Designing a minibinder against dynactin subunit 5

The target is dynactin subunit 5 from Dikarya.

Target sequence: MEAGESTTRPPPTPSARPGEYIQTTATGNKISRRAIIYGASNIVLGGKCTIHSDVMIRGDLTRVVRATSDGSMPKNESSSSVVIVTGRYVSLGEGTVVRPPCKTYQGVFSYFPMRLGDYVHIGAHSVIEAAQIGHRVRIGDRCIIVR

Starting binder sequence: DLPPVTLRGFRVTPLFQEAIFGEGIVPVSGAFILETPSGIVYGVVVLDEGPAPESREELRAFLRRERREALEELSRIILERFLQ

In silico complex, binder last:
């Protein structure tokens, strides 16, 4: 069944792989065009990572701006823009969600930056909400990792 | 193993410190099997930053403390990801 296909002349041959991956030139990351990425400017991929389809990365969940009303200047020293950092050769399987952990401490809600090491493989339909994942970790499908 | 608990229609079965990860060694404070009302099964791991327990008594105290926090996280996960 045909749905949404163009009926005009065929597109140029060299780029005829729609819905596949976008490859970054500097770092060699492969990111599915179907990946759902929020706050991309707050996300650092270590290079040669593969982000499969329907992966959601919540780089928009920044630390809560706090305490400007204290008279003290906000201490947003944790690289205020960087929320999610991964190492090299990280693979995120289809449908996996990667988002910062959160914690309410003494009535104050905050997201915390998250970091994944090198050679981390995460399967499909998993949820990663951990502040830190070490190196050379393999996590399977439908796994929910928190903290 | 331990008896399952029901949270908002989800079946939660606590596990002893089973590693869900392949080749990596990751400290685990709690592990659970989460079954959705539709029958989809998830493995859930709550990571811990503290030292690993070295005795059965330390293990039991460790699991009791971390389990309470892990169940709070599970309730949030259920509400946020599955019951939006």
């Amino acid at each position: 069944m045909e749905a949404g296909e163009s009926t005009t002349r065929p597109p140029p041959t060299p780029s005829a792989r729609p819905g596949e991956y976008i490859q970054t030139t500097a770092t060699g990351n492969k990111i599915s065009r179907r990946a759902i990425i929020y706050g991309a400017s707050n996300i650092v991929l270590g290079g040669k990572c593969t982000i499969h389809s329907d992966v959601m990365i919540r780089g928009d969940l920044t630390r809560v701006v706090r305490a400007t009303s204290d008279g003290s200047m906000p201490k947003n020293e944790s690289s205020s823009s960087v929320v999610i950092v991964t190492g090299r050769y990280v693979s995120l399987g289809e449908g996996t969600v990667v988002r910062p952990p959160c914690k309410t401490y003494q009535g104050v809600f905050s997201y915390f930056p998250m970091r994944l090491g090198d050679y981390v493989h995460i399967g499909a339909h998993s949820v990663i909400e951990a502040a830190q994942i070490g190196h050379r970790v393999r996590i399977g499908d439908r796994c929910i990792i928190v903290r | 193993d331990l008896p399952p608990v029901t949270l908002r229609g989800f079946r939660v079965t606590p596990l002893f410190q089973e590693a869900i990860f392949g080749e990596g060694i990751v400290p685990v404070s709690g592990a659970f099997i989460l079954e959705t009302p539709s029958g989809i099964v998830y493995g859930v791991v709550v990571l811990d930053e503290g030292p690993a327990p070295e005795s059965r008594e330390e293990l039991r105290a460790f699991l009791r403390r971390e389990r309470r926090e892990a169940l709070e996280e599970l309730s949030r996960i259920i509400l946020e990801r599955f019951l939006q």

Every structure and outcome here is a computed prediction, with no contribution from binding measurements.

1. Glu18 lies in the second strand of the starting binder, which has no reliable modelled position on the target. Is Glu18Lys an upgrade over this parent sequence?

Result: No, it is predicted to be a sideways move. The charge reversal leaves the binder's placement uncertain, and the parent sequence stays.

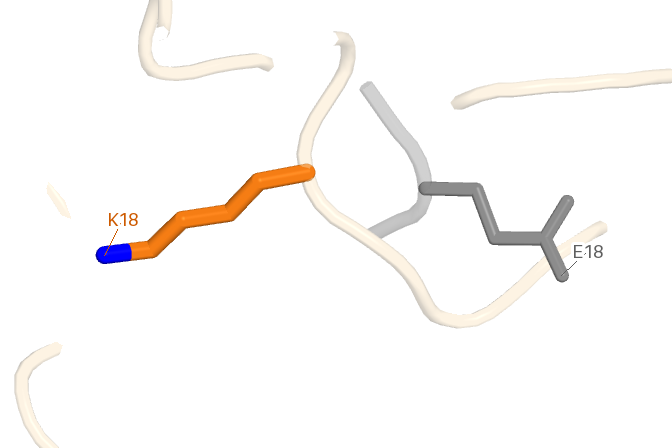
Glu18Lys, with no target residue near enough to draw; close-ups show the old side chain in gray, the new in orange and target residues in blue. Each close-up shows one of several predicted models, with close polar atoms joined by dashes; a bond that most other predictions lack is treated as absent in the text.

2. Gly22, in the same strand, likewise has no contacts that can be assigned. Does Gly22Asp make the association with the target less stable?

Result: No, the predicted association becomes more stable, and Asp22 enters the parent sequence. It makes no consistent contact with the target, so the benefit may be indirect, perhaps from restricting a flexible backbone.

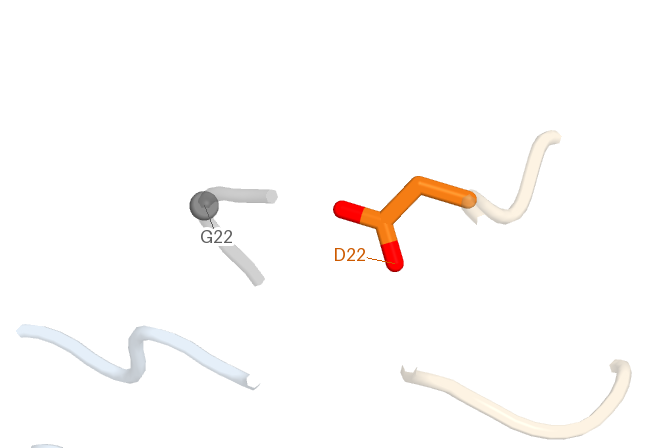
Gly22Asp, with no target residue close enough to appear.

3. The binder's loop residue Glu23 has no lasting target contact. Its Tyr42, in the fourth strand, rests against the target's Arg142 and Ile144, and its helix residue Ile77 against Val146. What is the binding outcome of Glu23Arg, Tyr42Pro and Ile77Val together?

Result: A large predicted reduction, with no dependable binding arrangement. Proline suits strands poorly and removes the aromatic ring, making it a plausible cause, though the substitutions are not tested separately.

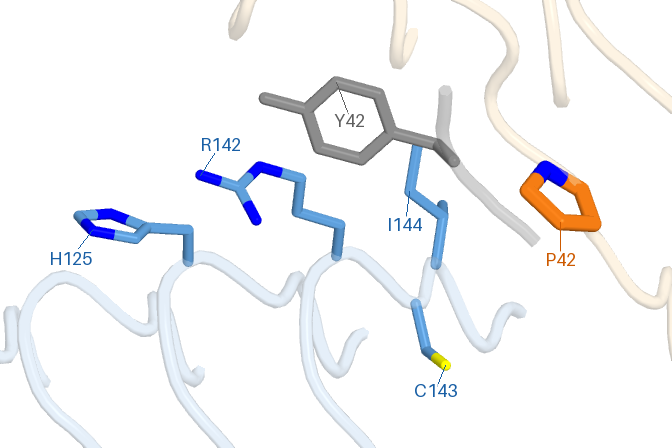
Tyr42Pro beside the target's His125, Arg142, Cys143 and Ile144.

4. In the fourth strand, Val44 touches the target's Ile144, while Leu47 touches Ile145 and forms a backbone hydrogen bond with Val146. Arg81, in the binder's helix, lies against the target's Val97 and Val127. Are Val44Met, Leu47Gln and Arg81His a help, a hindrance or neither?

Result: A major hindrance, by prediction, and the binder's position becomes uncertain. Polar glutamine may suit the target's Ile145 poorly, and methionine favors strands less than valine does, but neither effect is isolated.

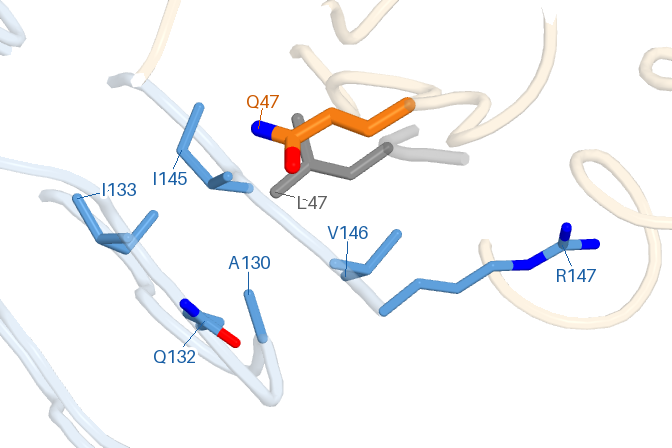
Leu47Gln with the target's Ala130, Gln132, Ile145, Val146 and Arg147.

5. The backbone of Gly43 hydrogen-bonds to the target's Arg142 and Ile144, pairing the fourth strand with the target. Does Gly43Arg compromise recognition?

Result: Yes, predicted recognition is severely compromised, and the model cannot place the binder reliably. Arginine can make the same backbone bonds, so those contacts alone do not explain the loss in this parent sequence.

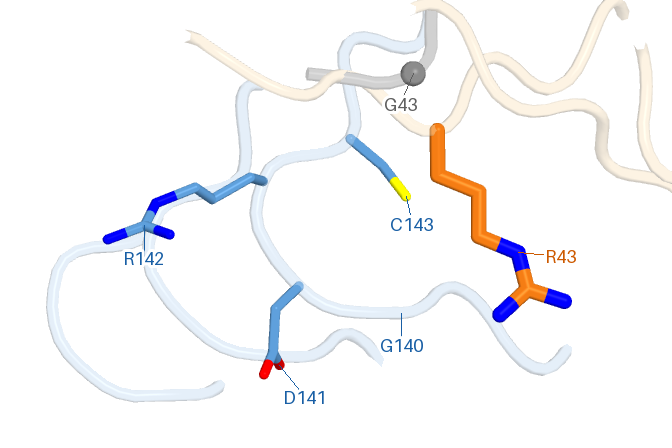
Gly43Arg near the target's Gly140, Asp141, Arg142 and Cys143.

6. Glu23 has no regular partner, Leu47 meets the target's Ile145 and Val146, and Arg81 meets its Val97 and Val127. Is the combination of Glu23Gln, Leu47Met and Arg81Phe an upgrade?

Result: No, it is a predicted downgrade. Met47 keeps the backbone bond and packs against the target's Ile145, Val146 and Arg147, while Phe81 adds Arg99 to its neighbors. However, the binder's Glu66 loses its salt bridge to the target's Arg147, which may offset the extra packing.

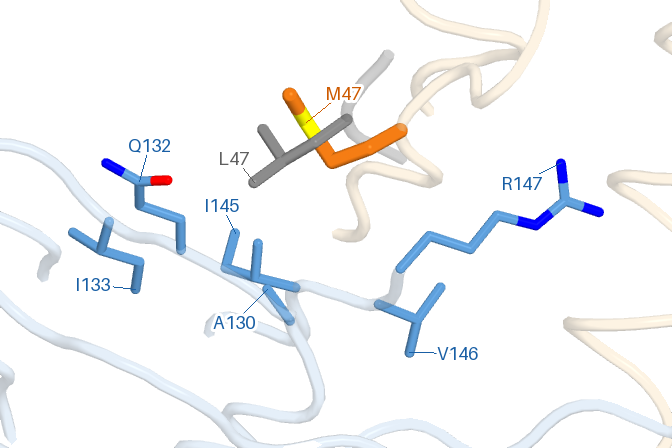
Leu47Met among the target's Ala130, Gln132, Ile145, Val146 and Arg147.

7. Glu73, in the helix, only grazes the target's Arg147. Does Glu73Thr make the association less stable?

Result: No, predicted stability is about the same, and the parent sequence is retained. Thr73 settles against the target's Val146, and the binder's Leu47 replaces its Val46 in touching Arg147. These small rearrangements seem to balance out.

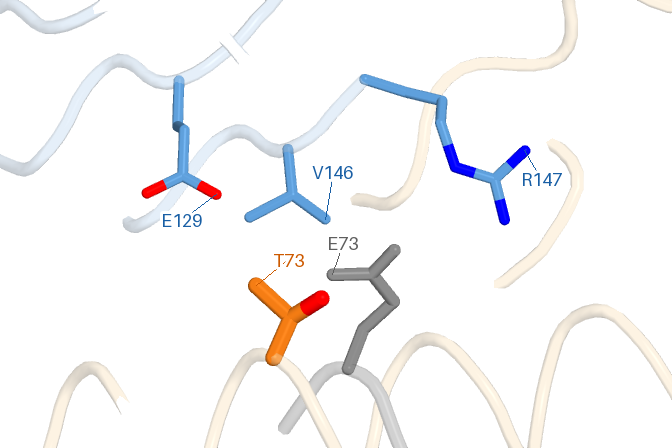
Glu73Thr with the target's Glu129, Val146 and Arg147.

8. Ile77 makes a hydrophobic contact from the helix to the target's Val146. What is the binding outcome of Ile77Phe?

Result: A predicted reduction, with no trustworthy placement of the binder. Phenylalanine is chemically reasonable beside valine, so the difficulty may lie in fitting its ring among this parent sequence's other side chains.

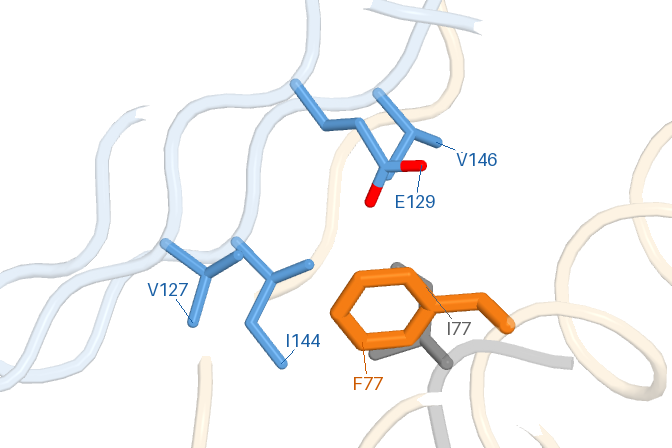
Ile77Phe facing the target's Val127, Glu129, Ile144 and Val146.

9. Val45, in the fourth strand, makes backbone hydrogen bonds with the target's Ile144 and Val146 and leans on Ile145. In the helix, Arg81 covers the target's Val97 and Val127, and Phe82 brushes its Ile144. What is the verdict on Val45Ala, Arg81Lys and Phe82Ser: help, hindrance or neither?

Result: A large predicted hindrance, leaving the complex poorly defined. Alanine and serine both remove hydrophobic bulk, and alanine favors strands less than valine. These could all contribute, but their shares are unknown.

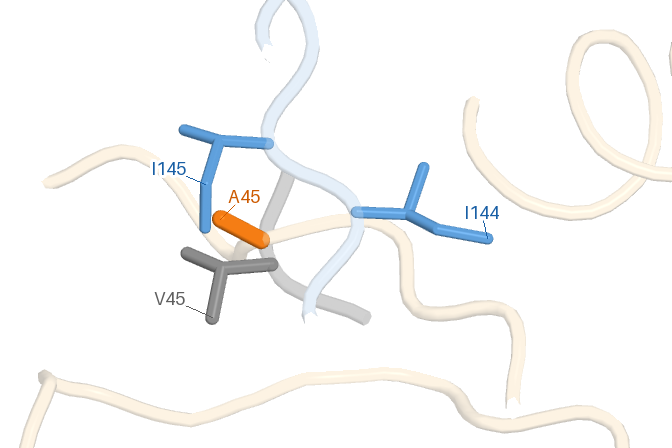
Val45Ala next to the target's Ile144 and Ile145.

10. The ring of Tyr42 lies against the target's Arg142 and Ile144. Does Tyr42Trp compromise recognition?

Result: Yes, predicted recognition suffers badly, and no reliable arrangement emerges. Being aromatic is apparently not enough here. The size and shape of tyrosine, or its hydroxyl group, may matter.

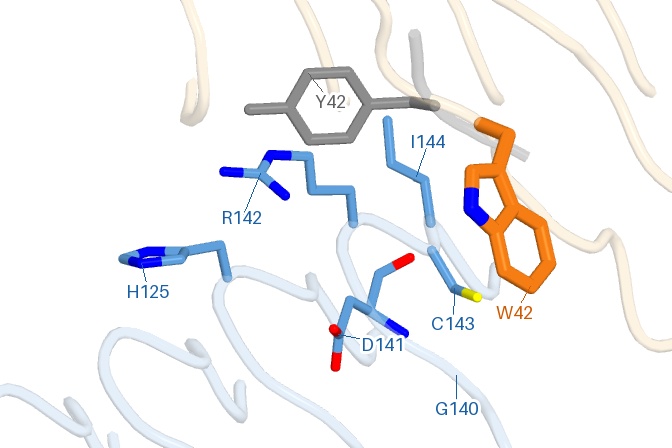
Tyr42Trp with the target's His125, Asp141, Arg142 and Ile144.

11. Gly24 sits in a binder loop without a persistent target contact. Is Gly24Asp an upgrade over the parent sequence?

Result: No, the prediction is a downgrade, with the binder's position in doubt. Contacts offer no explanation, though the loop may need a backbone shape that glycine adopts more easily.

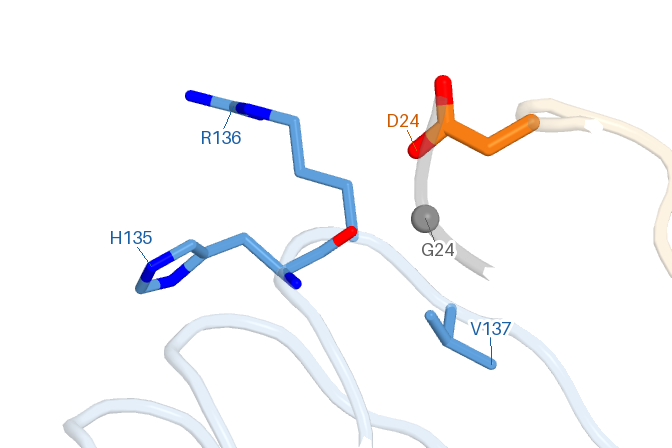
Gly24Asp with the target's His135, Arg136 and Val137.

12. Gly43 pairs with the target's Arg142 and Ile144, Ile77 touches its Val146, and Arg81 touches its Val97 and Val127. Do Gly43Arg, Ile77Phe and Arg81His together make the association less stable?

Result: No, the modelled association becomes more stable, and all three join the parent sequence. Arg43 keeps the backbone bonds, Phe77 spreads across the target's Val127, Ile144 and Val146, and His81 stays on Val127. The binder's Glu73 takes over from its Val46 against the target's Val146. Its Arg76 no longer sits near the like-charged target Arg99, although its Glu69 loses a salt bridge to Arg147. Broader hydrophobic coverage may explain the gain. Since Arg43 and Phe77 each lowered predicted binding alone, the effect appears to depend on the combination.

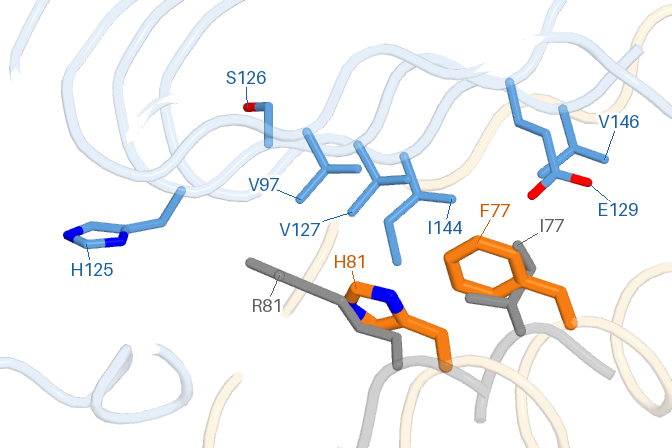
Ile77Phe and Arg81His over the target's Val97, Val127, Glu129, Ile144 and Val146.

13. Leu47 touches the target's Ile145 and bonds to the backbone of Val146. In the helix, Glu69 skims the target's Arg147, and Phe77 covers its Val127, Ile144 and Val146. What is the binding outcome of Leu47Trp, Glu69Trp and Phe77Tyr?

Result: A large predicted reduction, and the binder cannot be positioned with confidence. The tryptophans may crowd the interface, or the tyrosine hydroxyl may sit badly on a hydrophobic patch. This design cannot distinguish the two.

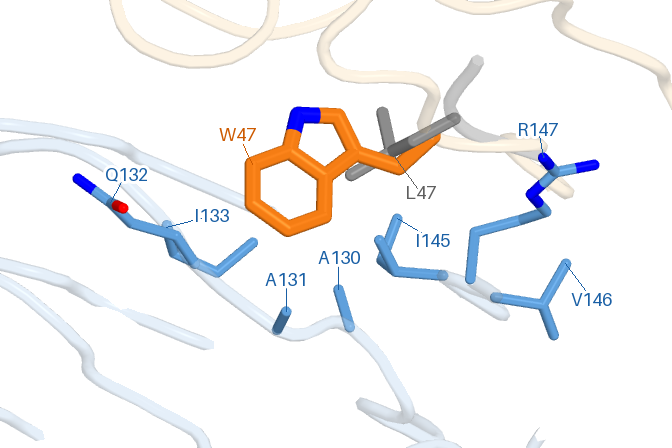
Leu47Trp beside the target's Ala130, Gln132, Ile145, Val146 and Arg147.

14. Arg43 holds the target's Arg142 and Ile144 through backbone hydrogen bonds. Is Arg43Pro a help, a hindrance or neither?

Result: A serious hindrance, as predicted by the model. Pro43 touches the target's Cys143 and keeps the bond to Ile144, but the bond to Arg142 disappears. Proline has no backbone NH to donate, which probably weakens the strand pairing. A restored salt bridge from the binder's Glu69 to the target's Arg147 does not compensate.

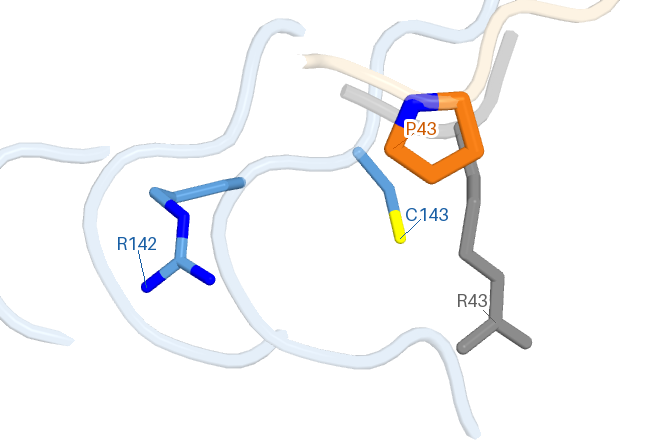
Arg43Pro against the target's Arg142 and Cys143.

15. Glu73 now rests on the target's Val146, close to the similarly charged Glu129. Does Glu73Lys compromise recognition?

Result: Yes, predicted recognition is compromised. Lys73 lies against the target's Arg147 and loses the Val146 contact. It probably trades one unfavorable charge pairing for another while giving up hydrophobic packing.

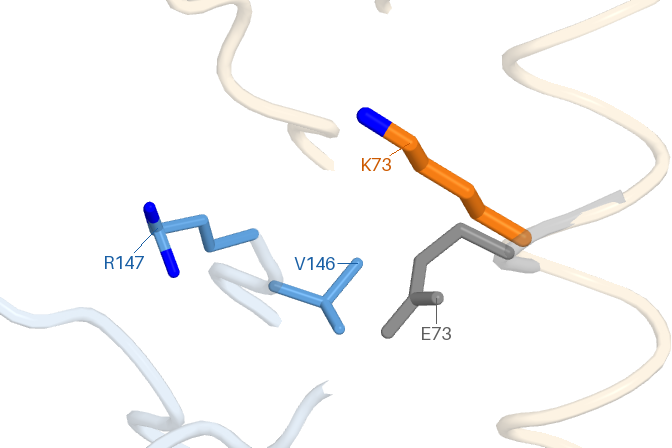
Glu73Lys near the target's Val146 and Arg147.

16. Pro27, in the binder's third strand, has no sustained contact with the target. Is Pro27Asp an upgrade?

Result: Yes, it is a large predicted upgrade, and Asp27 is carried into the parent sequence. It has no sustained target contact either, but the binder's Asp48 gains a salt bridge with the target's Arg147. Removing proline may let the binder's sheet settle into a shape that presents the fourth strand better.

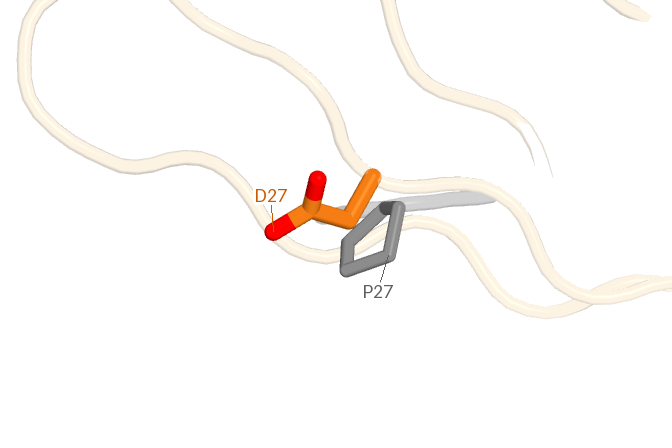
Pro27Asp, with no target residue within drawing range.

17. In the fourth strand, Ile40 lightly touches the target's Arg142, and Val46 its Val146. Phe77 now contacts the target's Val127, Glu129, Ile144 and Val146. Do Ile40Leu, Val46Thr and Phe77Leu make the association less stable?

Result: No, computed stability is about the same, so the parent sequence stands. Leu40 presses more fully on the target's Arg142, Thr46 remains marginal, and Leu77 keeps only Ile144. The binder's Arg76 also approaches the target's Arg99 again. Better packing at position 40 may offset the losses along the helix.

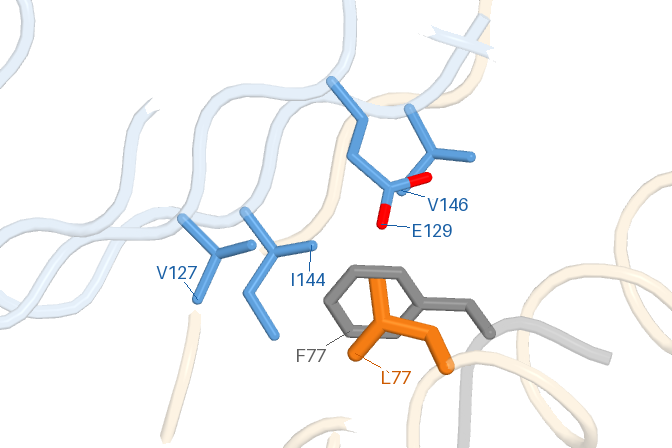
Phe77Leu with the target's Val127, Glu129, Ile144 and Val146.

18. In the helix, Arg76 touches the target's Cys102 and forms a salt bridge with Glu129. Phe77 spans the target's Val127, Glu129, Ile144 and Val146, and Phe82 rests on its Ile144. What is the binding outcome of Arg76Ser, Phe77Leu and Phe82Leu?

Result: A large predicted reduction. Ser76 has no lasting contact, Leu77 keeps only the target's Val127, and Leu82 scarcely reaches Ile144. The binder's Leu47 also leaves the target's Ile145. New contacts from the binder's Ile40, Val46 and Glu66 do not make up the difference, nor does its Glu80 moving away from the target's Glu129. Because Leu77 was tolerated in design 17, the lost salt bridge and cumulative loss of packing are likely causes.

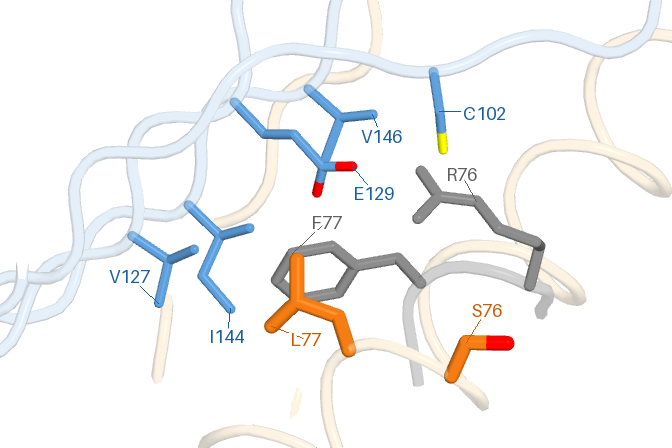
Phe77Leu and Arg76Ser opposite the target's Cys102, Val127, Glu129, Ile144 and Val146.

The best sequence overall is design 16, which carries Gly22Asp, Pro27Asp, Gly43Arg, Ile77Phe and Arg81His. It is predicted to bind far better than the starting binder, with a confidently modelled interface.

Final binder sequence: DLPPVTLRGFRVTPLFQEAIFDEGIVDVSGAFILETPSGIVYRVVVLDEGPAPESREELRAFLRRERREALEELSRFILEHFLQ

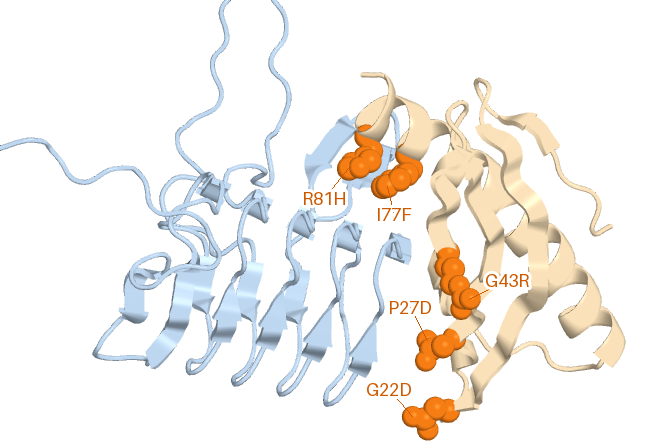
The final complex, with the target in pale blue, the binder in pale orange and side chains that differ from the start as orange spheres.

The predictions favor a binder strand that pairs with the target from Arg142 to Val146 through the backbone at binder positions 43, 45 and 47. They favor tyrosine at 42 and hydrophobic side chains at 44, 45 and 47, lying against the target's Ile144 and Ile145. From the binder's helix, Phe77, His81 and Phe82 cover the patch formed by the target's Val97, Val127, Ile144 and Val146, with Phe77 and Arg43 favored only as part of their combination with His81. Around this core, the binder's Asp48, Arg76 and Glu80 form salt bridges with the target's Arg147, Glu129 and Arg99, respectively. Aspartates at binder positions 22 and 27 appear to help indirectly.

The predictions argue against proline in the pairing strand, tryptophan at 42, lysine at 73, aspartate at 24, and shrinking several of the helix's contact residues at once.